The binder covers a surface formed by one helix of the target, the loop that follows it and the neighbouring strands, where charged side chains lie among exposed hydrophobic ones. The target is a phage head-tail joining protein from Pseudonocardiaceae, possibly just one domain of it, and the binder is a nanobody. All structures and binding effects here are model predictions, and experiments might show something different.

Target sequence: MWWVVVEEQRGGGEARTWSVTETKPAGGDREHADEVARRLAFGHRPVHPASVEERKVLRVGEGYLVIATGRTGSGHFRVTLGETVAEPA

Starting nanobody: QVQLVESGGGLVQAGDSLTLSCAASGRTSRLTVVGWFRQHPGKEREFVASIFLRGGFIYYADSVKGRFTISRDDVKNMVYLQMNSLKPEDTAVYYCAATRYAAGYNTAEEFEYWGQGTQVTVSS

Predicted starting complex, target first:
């Protein structure tokens, strides 16, 4: 089972923390999960900045680093793939 | 502020072709997805096709796949819907829609900006 995970800073000012903000199931097909991840890299609405003017989308390993610039500041988020780890019965 | 204007609708016969155009103006550089939706009388809007302006993704509803083609001209800020092999069931008001943010590609609620619509009528 593949998942696509978005990580970014949440909260405001001094209270900003790095958090998981999205966890999307992407089925059993790795190629489909890659497509979902790439779609989110271009389309996800980040917490910071609240209004995106520009995105720099970078492939980092098997995921994406997205640097988002707004009118008054910038932020970044990560889109990563995860596979559910099978557990012994 | 983004404004979308559709054109190219009309009355045609079953089997004919028609091209719809969507002209975008205003702050269009922030858009990520442009799509086409249609609304049959008394029904909710349904997804037809969409194109990501970056990343190269194109999507179609199953009912139009193979018959309709979405394309764009970045210089003119135009998106087109080429509709071939039209059927009476394609009769609807067609809307151009766009958004700055999308987690998916086919849900009307994710689209922020909408045109006024253009009527397409396909007679048998």
């Amino acid at each position: 089972m593949w998942w696509v995970v978005v990580e970014e800073q949440r909260g405001g000012g001094e209270a900003r923390t790095w958090s998981v903000t999205e966890t999307k199931p992407a089925g059993g097909d790795r190629e489909h999960a890659d497509e979902v991840a790439r779609r989110l890299a271009f389309g996800h609405r980040p917490v910071h900045p609240a209004s995106v003017e520009e995105r720099k989308v970078l492939r980092v390993g098997e995921g994406y680093l997205v640097i988002a610039t707004g009118r008054t500041g910038s932020g970044h988020f990560r889109v990563t793939l995860g596979e559910t780890v099978a557990e012994p019965a | 502020q983004v404004q979308l204007v559709e054109s190219g609708g009309g009355l045609v016969q079953a089997g004919d072709s028609l091209t719809l155009s969507c002209a975008a103006s205003g702050r269009t550089s922030r858009l990520t997805v442009v799509g086409w939706f249609r609304q049959h009388p008394g029904k909710e809007r349904e997804f037809v096709a969409s194109i990501f302006l970056r990343g190269g993704f194109i999507y179609y509803a199953d009912s139009v796949k193979g018959r309709f083609t979405i394309s764009r001209d970045d210089v003119k800020n135009m998106v087109y819907l080429q509709m071939n092999s039209l059927k009476p069931e394609d009769t609807a008001v067609y809307y151009c829609a766009a958004t700055r943010y999308a987690a998916g590609y086919n849900t009307a609620e994710e689209f922020e900006y909408w045109g006024q619509g253009t009527q397409v009528t396909v007679s048998s």

Numbering runs sequentially along each chain and follows no antibody scheme. In the starting model, the nanobody's CDR2 lies against the target helix at Glu35, Arg38, Arg39 and Phe42. CDR3 meets the helix and the loop from Gly43 to Val52, while CDR1 reaches the target's Ser51 and Glu53. Each design is made from the current lead and compared with it, beginning with the starting nanobody.

R30A/R100G in the binder produces much looser predicted binding. Arg30, in CDR1, forms a salt bridge with the target's Glu53 and a hydrogen bond to Ser51, and alanine can do neither. Arg100, in CDR3, sits near the target's Arg45, so glycine should remove some repulsion, but it also makes the loop more flexible. The variant cannot be placed on the target with confidence, and either substitution could be responsible. Both are discarded.

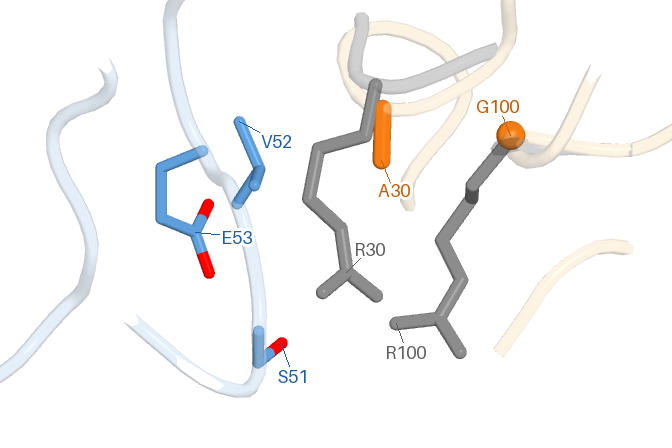
R30A/R100G laid onto the earlier design's pose near target Ser51, Val52 and Glu53, with old side chains in gray, new ones in orange and target residues in blue. These views use one predicted model apiece and draw its polar contacts as dashes; the text counts only contacts that most of the models share.

F52L/F57G is a large predicted regression from the current lead. Both CDR2 phenylalanines rest on the target helix, Phe52 against Arg39 and Phe57 across Glu35, Arg38 and Arg39. Although these target residues are charged, their aliphatic stems offer a surface for hydrophobic packing. Shrinking one ring to leucine and deleting the other probably uncovers too much of it, though the model gives no reliable pose to check.

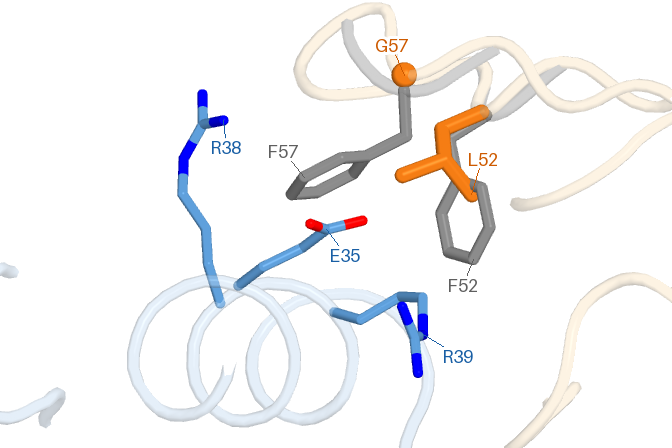
F57G/F52L laid onto the earlier design's pose beside target Glu35, Arg38 and Arg39.

For F57Q/Y105E, computed binding is far lower. The binder gives up the Phe57 ring on the helix and the ring of CDR3's Tyr105, which leans on the target's Arg39. Glutamine and glutamate might seem natural partners for arginines, yet no dependable binding mode emerges. I suspect that polar groups substitute poorly for this packing, but the two effects cannot be separated.

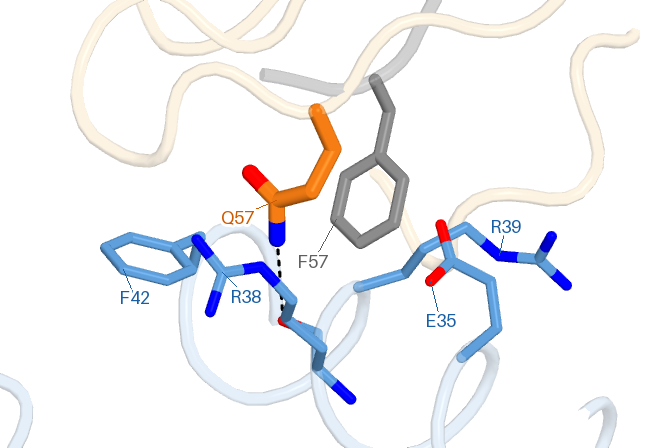
F57Q with target Glu35, Arg38, Arg39 and Phe42.

R27F/Y101I hurts predicted binding badly. In CDR1, Arg27 loses its salt bridge to the target's Glu53, along with an unfavourable approach to Arg71. In CDR3, Tyr101 lies against the target's Arg45 and Val52 and hydrogen bonds to the Val52 backbone. Isoleucine is shorter and has no hydroxyl, so it is unlikely to do both jobs. The variant's placement is uncertain, and the starting nanobody remains the lead.

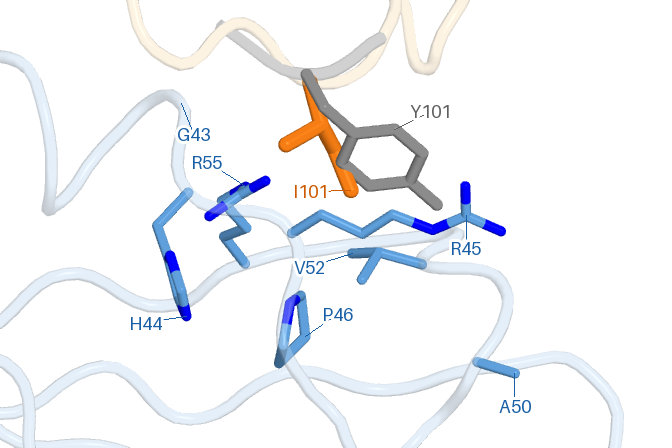
Y101I laid onto the earlier design's pose, with target residues including Arg45, Val52 and Arg55.

T32V/F57L is stabilizing for the modelled complex. Leu57 keeps the packing against the target's Arg38 and Arg39, though not Glu35, so this position does not need an aromatic ring. In CDR1, Thr32 only grazes the target's Phe42, and valine, similar in shape but nonpolar, also brushes Gly43 and Arg55. A better hydrophobic fit is plausible, but these small contact changes do not clearly explain the gain or assign it to either substitution. Both are carried forward in the new lead.

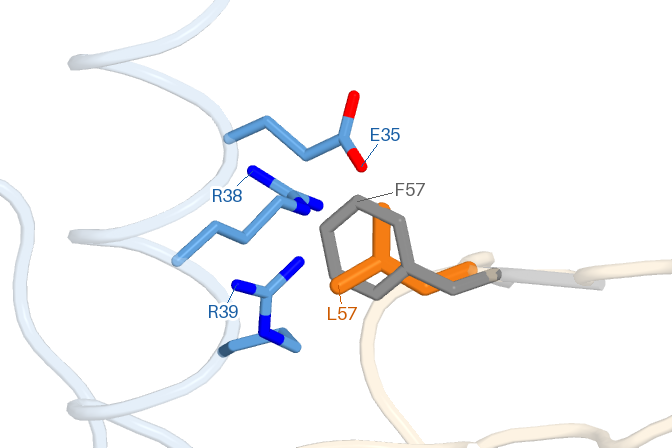
F57L beside target Glu35, Arg38 and Arg39.

R30Y/L57H is expected to weaken the complex greatly. Tyrosine cannot reproduce the salt bridge from the binder's Arg30 to the target's Glu53, although it does remove a positive charge from near Arg71. Histidine puts a polar ring where Leu57 covers the stems of the target's Arg38 and Arg39. Either could be costly, and the model finds no trustworthy orientation for the pair.

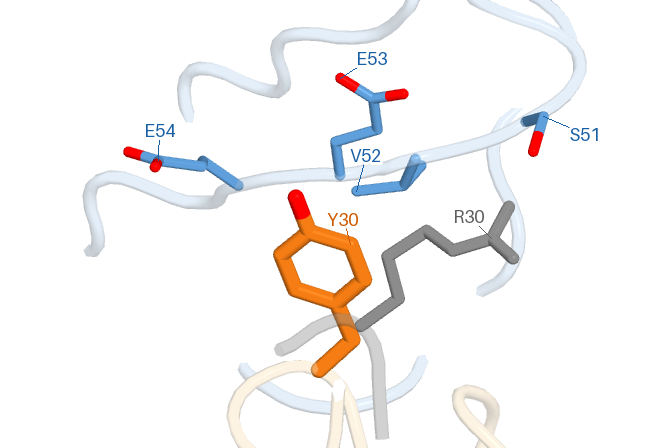
R30Y near target Ser51, Val52, Glu53 and Glu54.

A103E produces tighter predicted binding than the current lead. Ala103, in CDR3, makes only glancing contact with the target's Lys24 and Arg39. Glutamate reaches far enough to form a salt bridge with Lys24, hydrogen bond to His44 and lie against Leu40. It also approaches the target's Glu22, but the new interactions apparently outweigh that repulsion. Elsewhere, the binder's Arg30 is no longer close to the target's Arg71. Here the gain belongs to a single substitution, and Glu103 joins the lead.

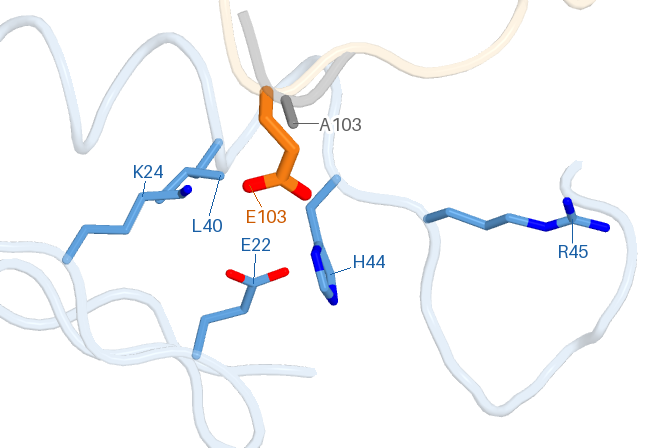
A103E among target Glu22, Lys24, Leu40, His44 and Arg45.

Y101N/Y105F is a steep step down in predicted binding. Asparagine is polar but too short to be likely to span the target's Arg45 and Val52 as Tyr101 does. Phenylalanine at 105 retains the ring that meets the target's Arg39 and loses only the hydroxyl. Chemically, position 101 is the likelier culprit, but without a credible pose or separate substitutions, that remains a suspicion.

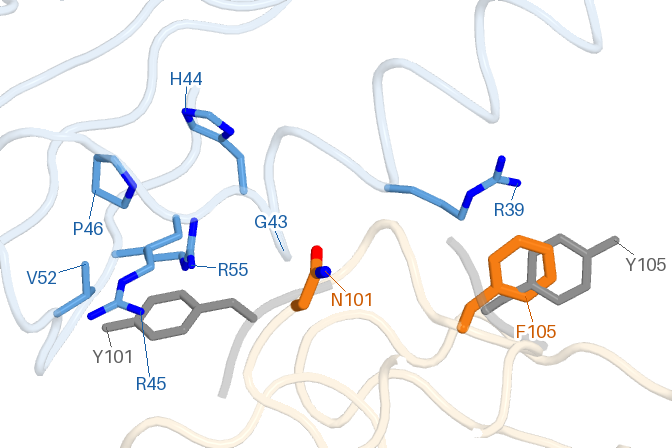
Y101N/Y105F laid onto the earlier design's pose, with target residues including Arg39, Arg45 and Val52.

For G55Y/Y101I, modelled binding is much lower. Gly55, in CDR2, hydrogen bonds through its backbone to the target's Arg38. Glycine allows close approaches and backbone angles that other residues find difficult, so tyrosine may crowd or reshape this turn. The design also removes Tyr101 from the target's Arg45 and Val52, which prevents a separate judgement on position 55. Its docking is unresolved.

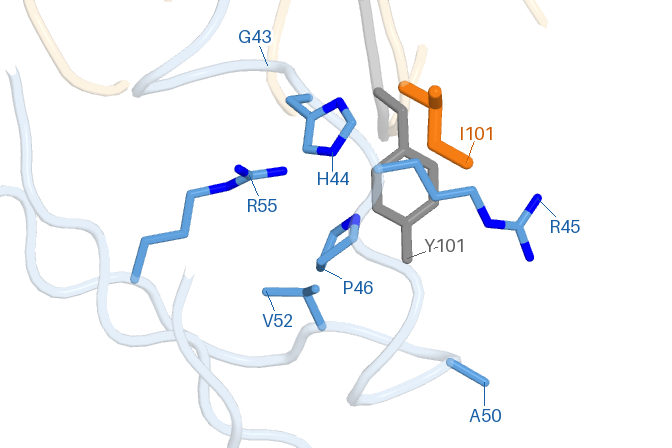
Y101I laid onto the earlier design's pose near target His44, Arg45, Val52 and Arg55.

R54L does serious harm to predicted binding. Arg54, in CDR2, lies against the target's Phe42 and hydrogen bonds to the backbone of Arg55. Leucine preserves the Phe42 contact but cannot make the hydrogen bond, and a new bond from the binder's Glu103 backbone to the target's Arg39 does not compensate. The inference is that hydrophobic contact alone is insufficient here, and that arginine's long reach and polar tip matter.

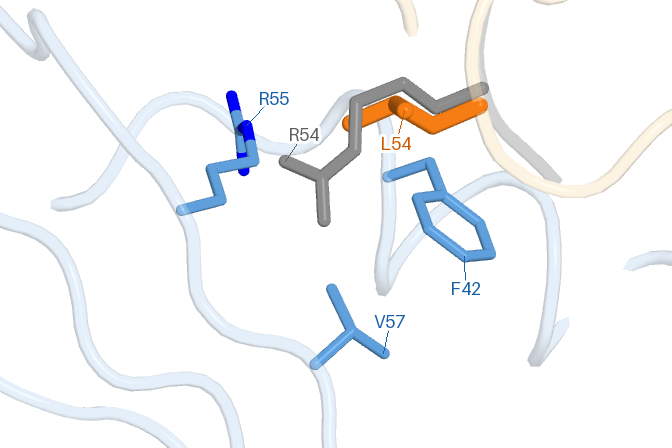
R54L beside target Phe42, Arg55 and Val57.

Y59K is strongly destabilizing in the model. The binder's Tyr59 both contacts and hydrogen bonds to the target's Glu35 and Arg39, whereas lysine just skims Arg39, a residue of like charge. The disturbance spreads through CDR2: Gly55 and Leu57 lose their hold on the target's Arg38, and Arg54 loses its bond to the Arg55 backbone. New hydrogen bonds, from the Arg54 backbone to the target's Arg38 and from Glu103 to its Arg45 backbone, do not rescue the design. Tyr59 appears to help seat the whole loop.

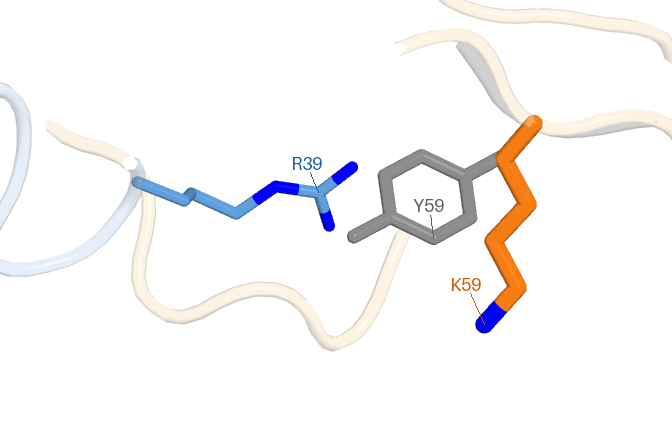
Y59K near target Arg39, with the old binder laid onto the new pose.

E103G is expected to weaken the complex sharply. Glycine keeps no steady contact with the target, so the Lys24 salt bridge, the His44 hydrogen bond and the packing against Leu40 all disappear. Relief from the target's nearby Glu22 is evidently small compensation, and extra flexibility in CDR3 may add to the cost.

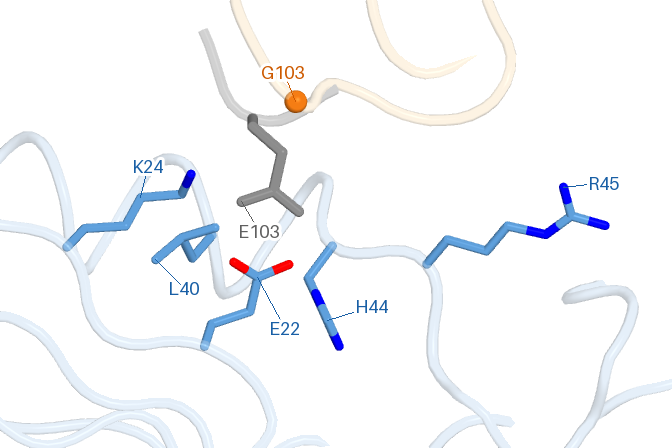
E103G with target Glu22, Lys24, Leu40, His44 and Arg45.

E103D produces roughly equivalent predicted binding. The shorter aspartate still pairs with the target's Lys24, rests against Leu40 and sits near Glu22, but it misses the hydrogen bond to His44. This suggests that the His44 bond is dispensable as long as the charge pair and packing survive. The lead keeps glutamate.

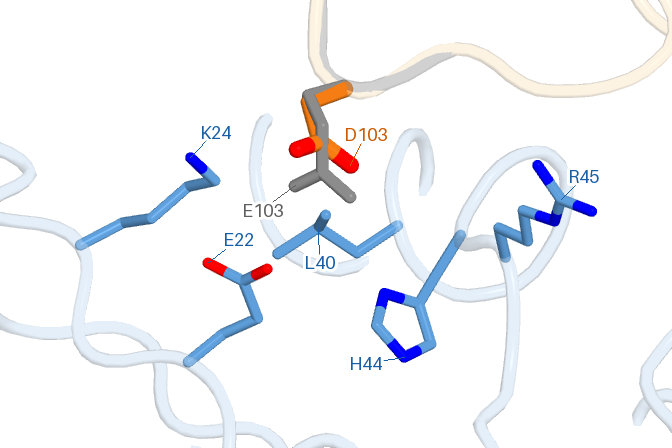
E103D with target Glu22, Lys24, Leu40, His44 and Arg45.

L57M/G104N makes essentially no predicted difference. Methionine covers the target's Arg38 and Arg39 as leucine does and extends to Phe42. Asn104, in CDR3, stays at the fringe of Arg39, like the glycine it replaces. Meanwhile the binder's Tyr59 loses its hydrogen bond to Arg39, so small gains and losses may cancel. Both substitutions seem tolerated together, but neither is retained.

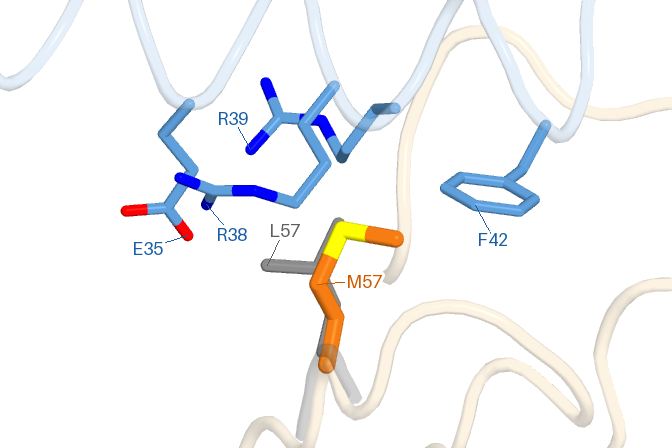
L57M against target Glu35, Arg38, Arg39 and Phe42.

For E103V, predicted binding is lower, though the drop is smaller than with glycine. Valine makes only light contact with the target's Lys24, Arg39 and Leu40, and forms neither the salt bridge nor the His44 hydrogen bond. A small hydrophobic group may preserve some contact and loop stiffness. Still, with glutamate and aspartate ahead of the neutral residues tried, the simplest reading is that this site favours a carboxylate facing Lys24.

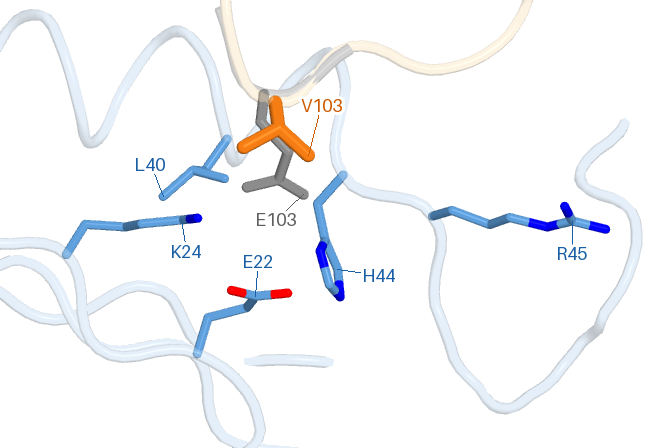
E103V with target Glu22, Lys24, Leu40, His44 and Arg45.

Y101R/A102N hurts computed binding severely. Arginine at 101 would bring a positive charge to the place where tyrosine lies against the target's Arg45. Ala102 makes a backbone-to-backbone hydrogen bond with the target's Gly43, which asparagine could keep in principle, although a larger side chain may not fit so close in. Repulsion and crowding are both possible, and the model settles on no convincing complex.

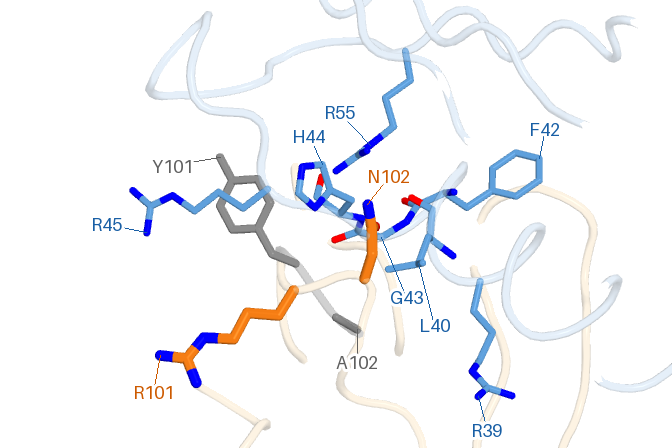
Y101R/A102N laid onto the earlier design's pose, with target residues including Phe42, Gly43, His44 and Arg45.

Y59V/Y101R is heavily destabilizing by prediction. Valine has neither the reach nor the hydroxyl with which Tyr59 engages the target's Glu35 and Arg39, and Arg101 again replaces the ring beside the target's Arg45 and Val52. With both the helix and the loop affected, it is unsurprising that the binder's position is poorly defined, but the loss cannot be apportioned.

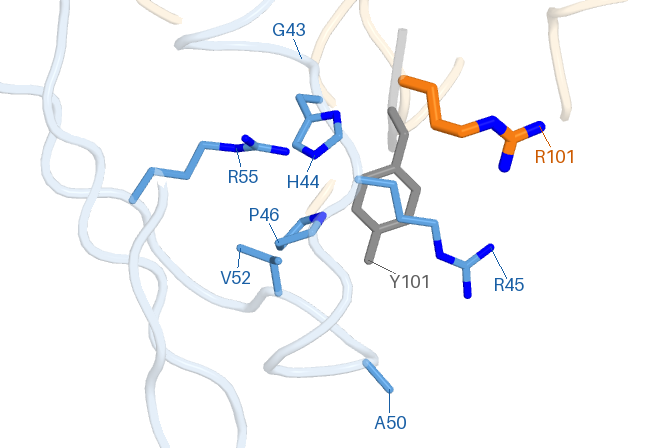
Y101R laid onto the earlier design's pose near target Gly43, Arg45, Val52 and Arg55.

F52W/G104L is expected to strengthen the complex. Where Phe52 meets only the target's Arg39, the broader tryptophan also covers Phe42 and Gly43 at the end of the helix. Leu104 remains peripheral, just brushing Arg39. The binder's Glu103 gains a backbone hydrogen bond to that arginine, while Leu57 loses contact with it and now lies against the target's Glu35 and Arg38. The tryptophan is the more visible explanation, but replacing glycine could also steady CDR3. The pair goes forward as the current lead.

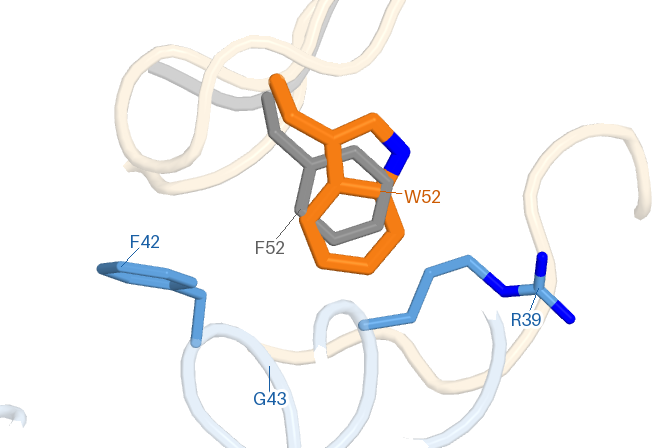
F52W against target Arg39, Phe42 and Gly43.

R30H/L57Y produces far looser predicted binding. His30 still touches the target's Glu53 but forms no salt bridge. Tyr57 keeps the contacts with Glu35 and Arg38 and adds Arg39, while the binder's Tyr105 loses its own packing against Arg39. The lost charge pair and competition between rings for that arginine are both reasonable explanations, and neither substitution is kept.

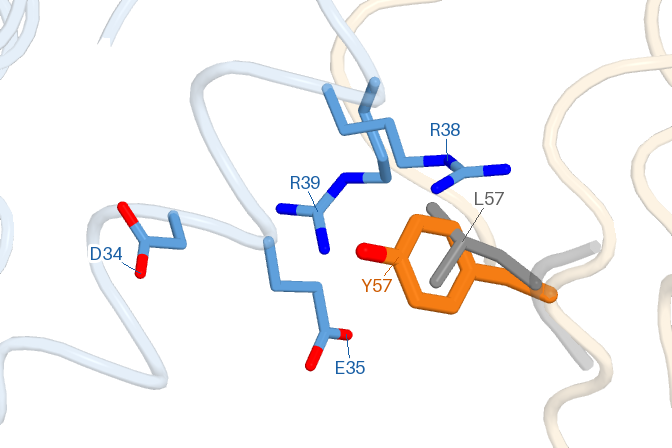
L57Y beside target Asp34, Glu35, Arg38 and Arg39.

The best design overall is therefore T32V/F52W/F57L/A103E/G104L. Its predicted binding is far better than that of the starting nanobody, and its interface is modelled with confidence.

Final nanobody: QVQLVESGGGLVQAGDSLTLSCAASGRTSRLVVVGWFRQHPGKEREFVASIWLRGGLIYYADSVKGRFTISRDDVKNMVYLQMNSLKPEDTAVYYCAATRYAELYNTAEEFEYWGQGTQVTVSS

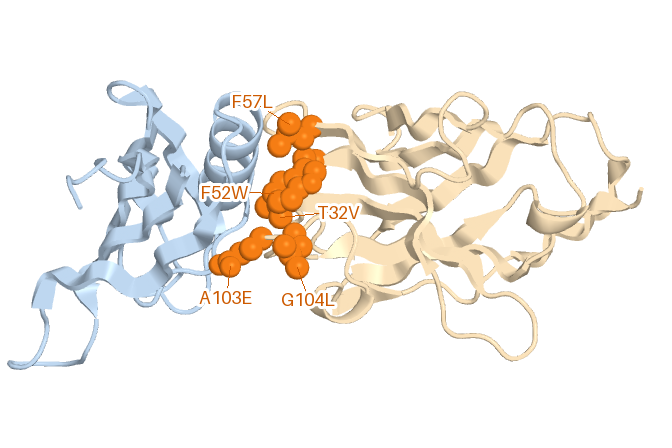
The whole final complex, with the target in pale blue, the binder in pale orange and side chains that differ from the start as orange spheres.

For this target, the predictions favour a binder that covers the helix with hydrophobic side chains and secures the edges with well-placed polar groups. The binder's Trp52 spans the target's Arg39, Phe42 and Gly43, with Tyr105 also on Arg39, and leucine or methionine suits position 57 beside Arg38. Val32 and Leu104 accompany predicted gains but stay peripheral. Single substitutions give the firmest guidance: keep Tyr59 for the target's Glu35 and Arg39, keep Arg54 for Phe42 and the Arg55 backbone, and put glutamate or aspartate at 103 to pair with Lys24.

Evidence from paired substitutions is less direct. It favours keeping the binder's Arg30 opposite the target's Glu53, Tyr101 against Arg45 and Val52, and the small Gly55 and Ala102, whose backbones bond to Arg38 and Gly43. On the same tentative footing, avoid glycine or polar side chains at 57. The clearest predicted penalties come from putting lysine at 59, trading Arg54 for leucine, and removing the negative charge at 103.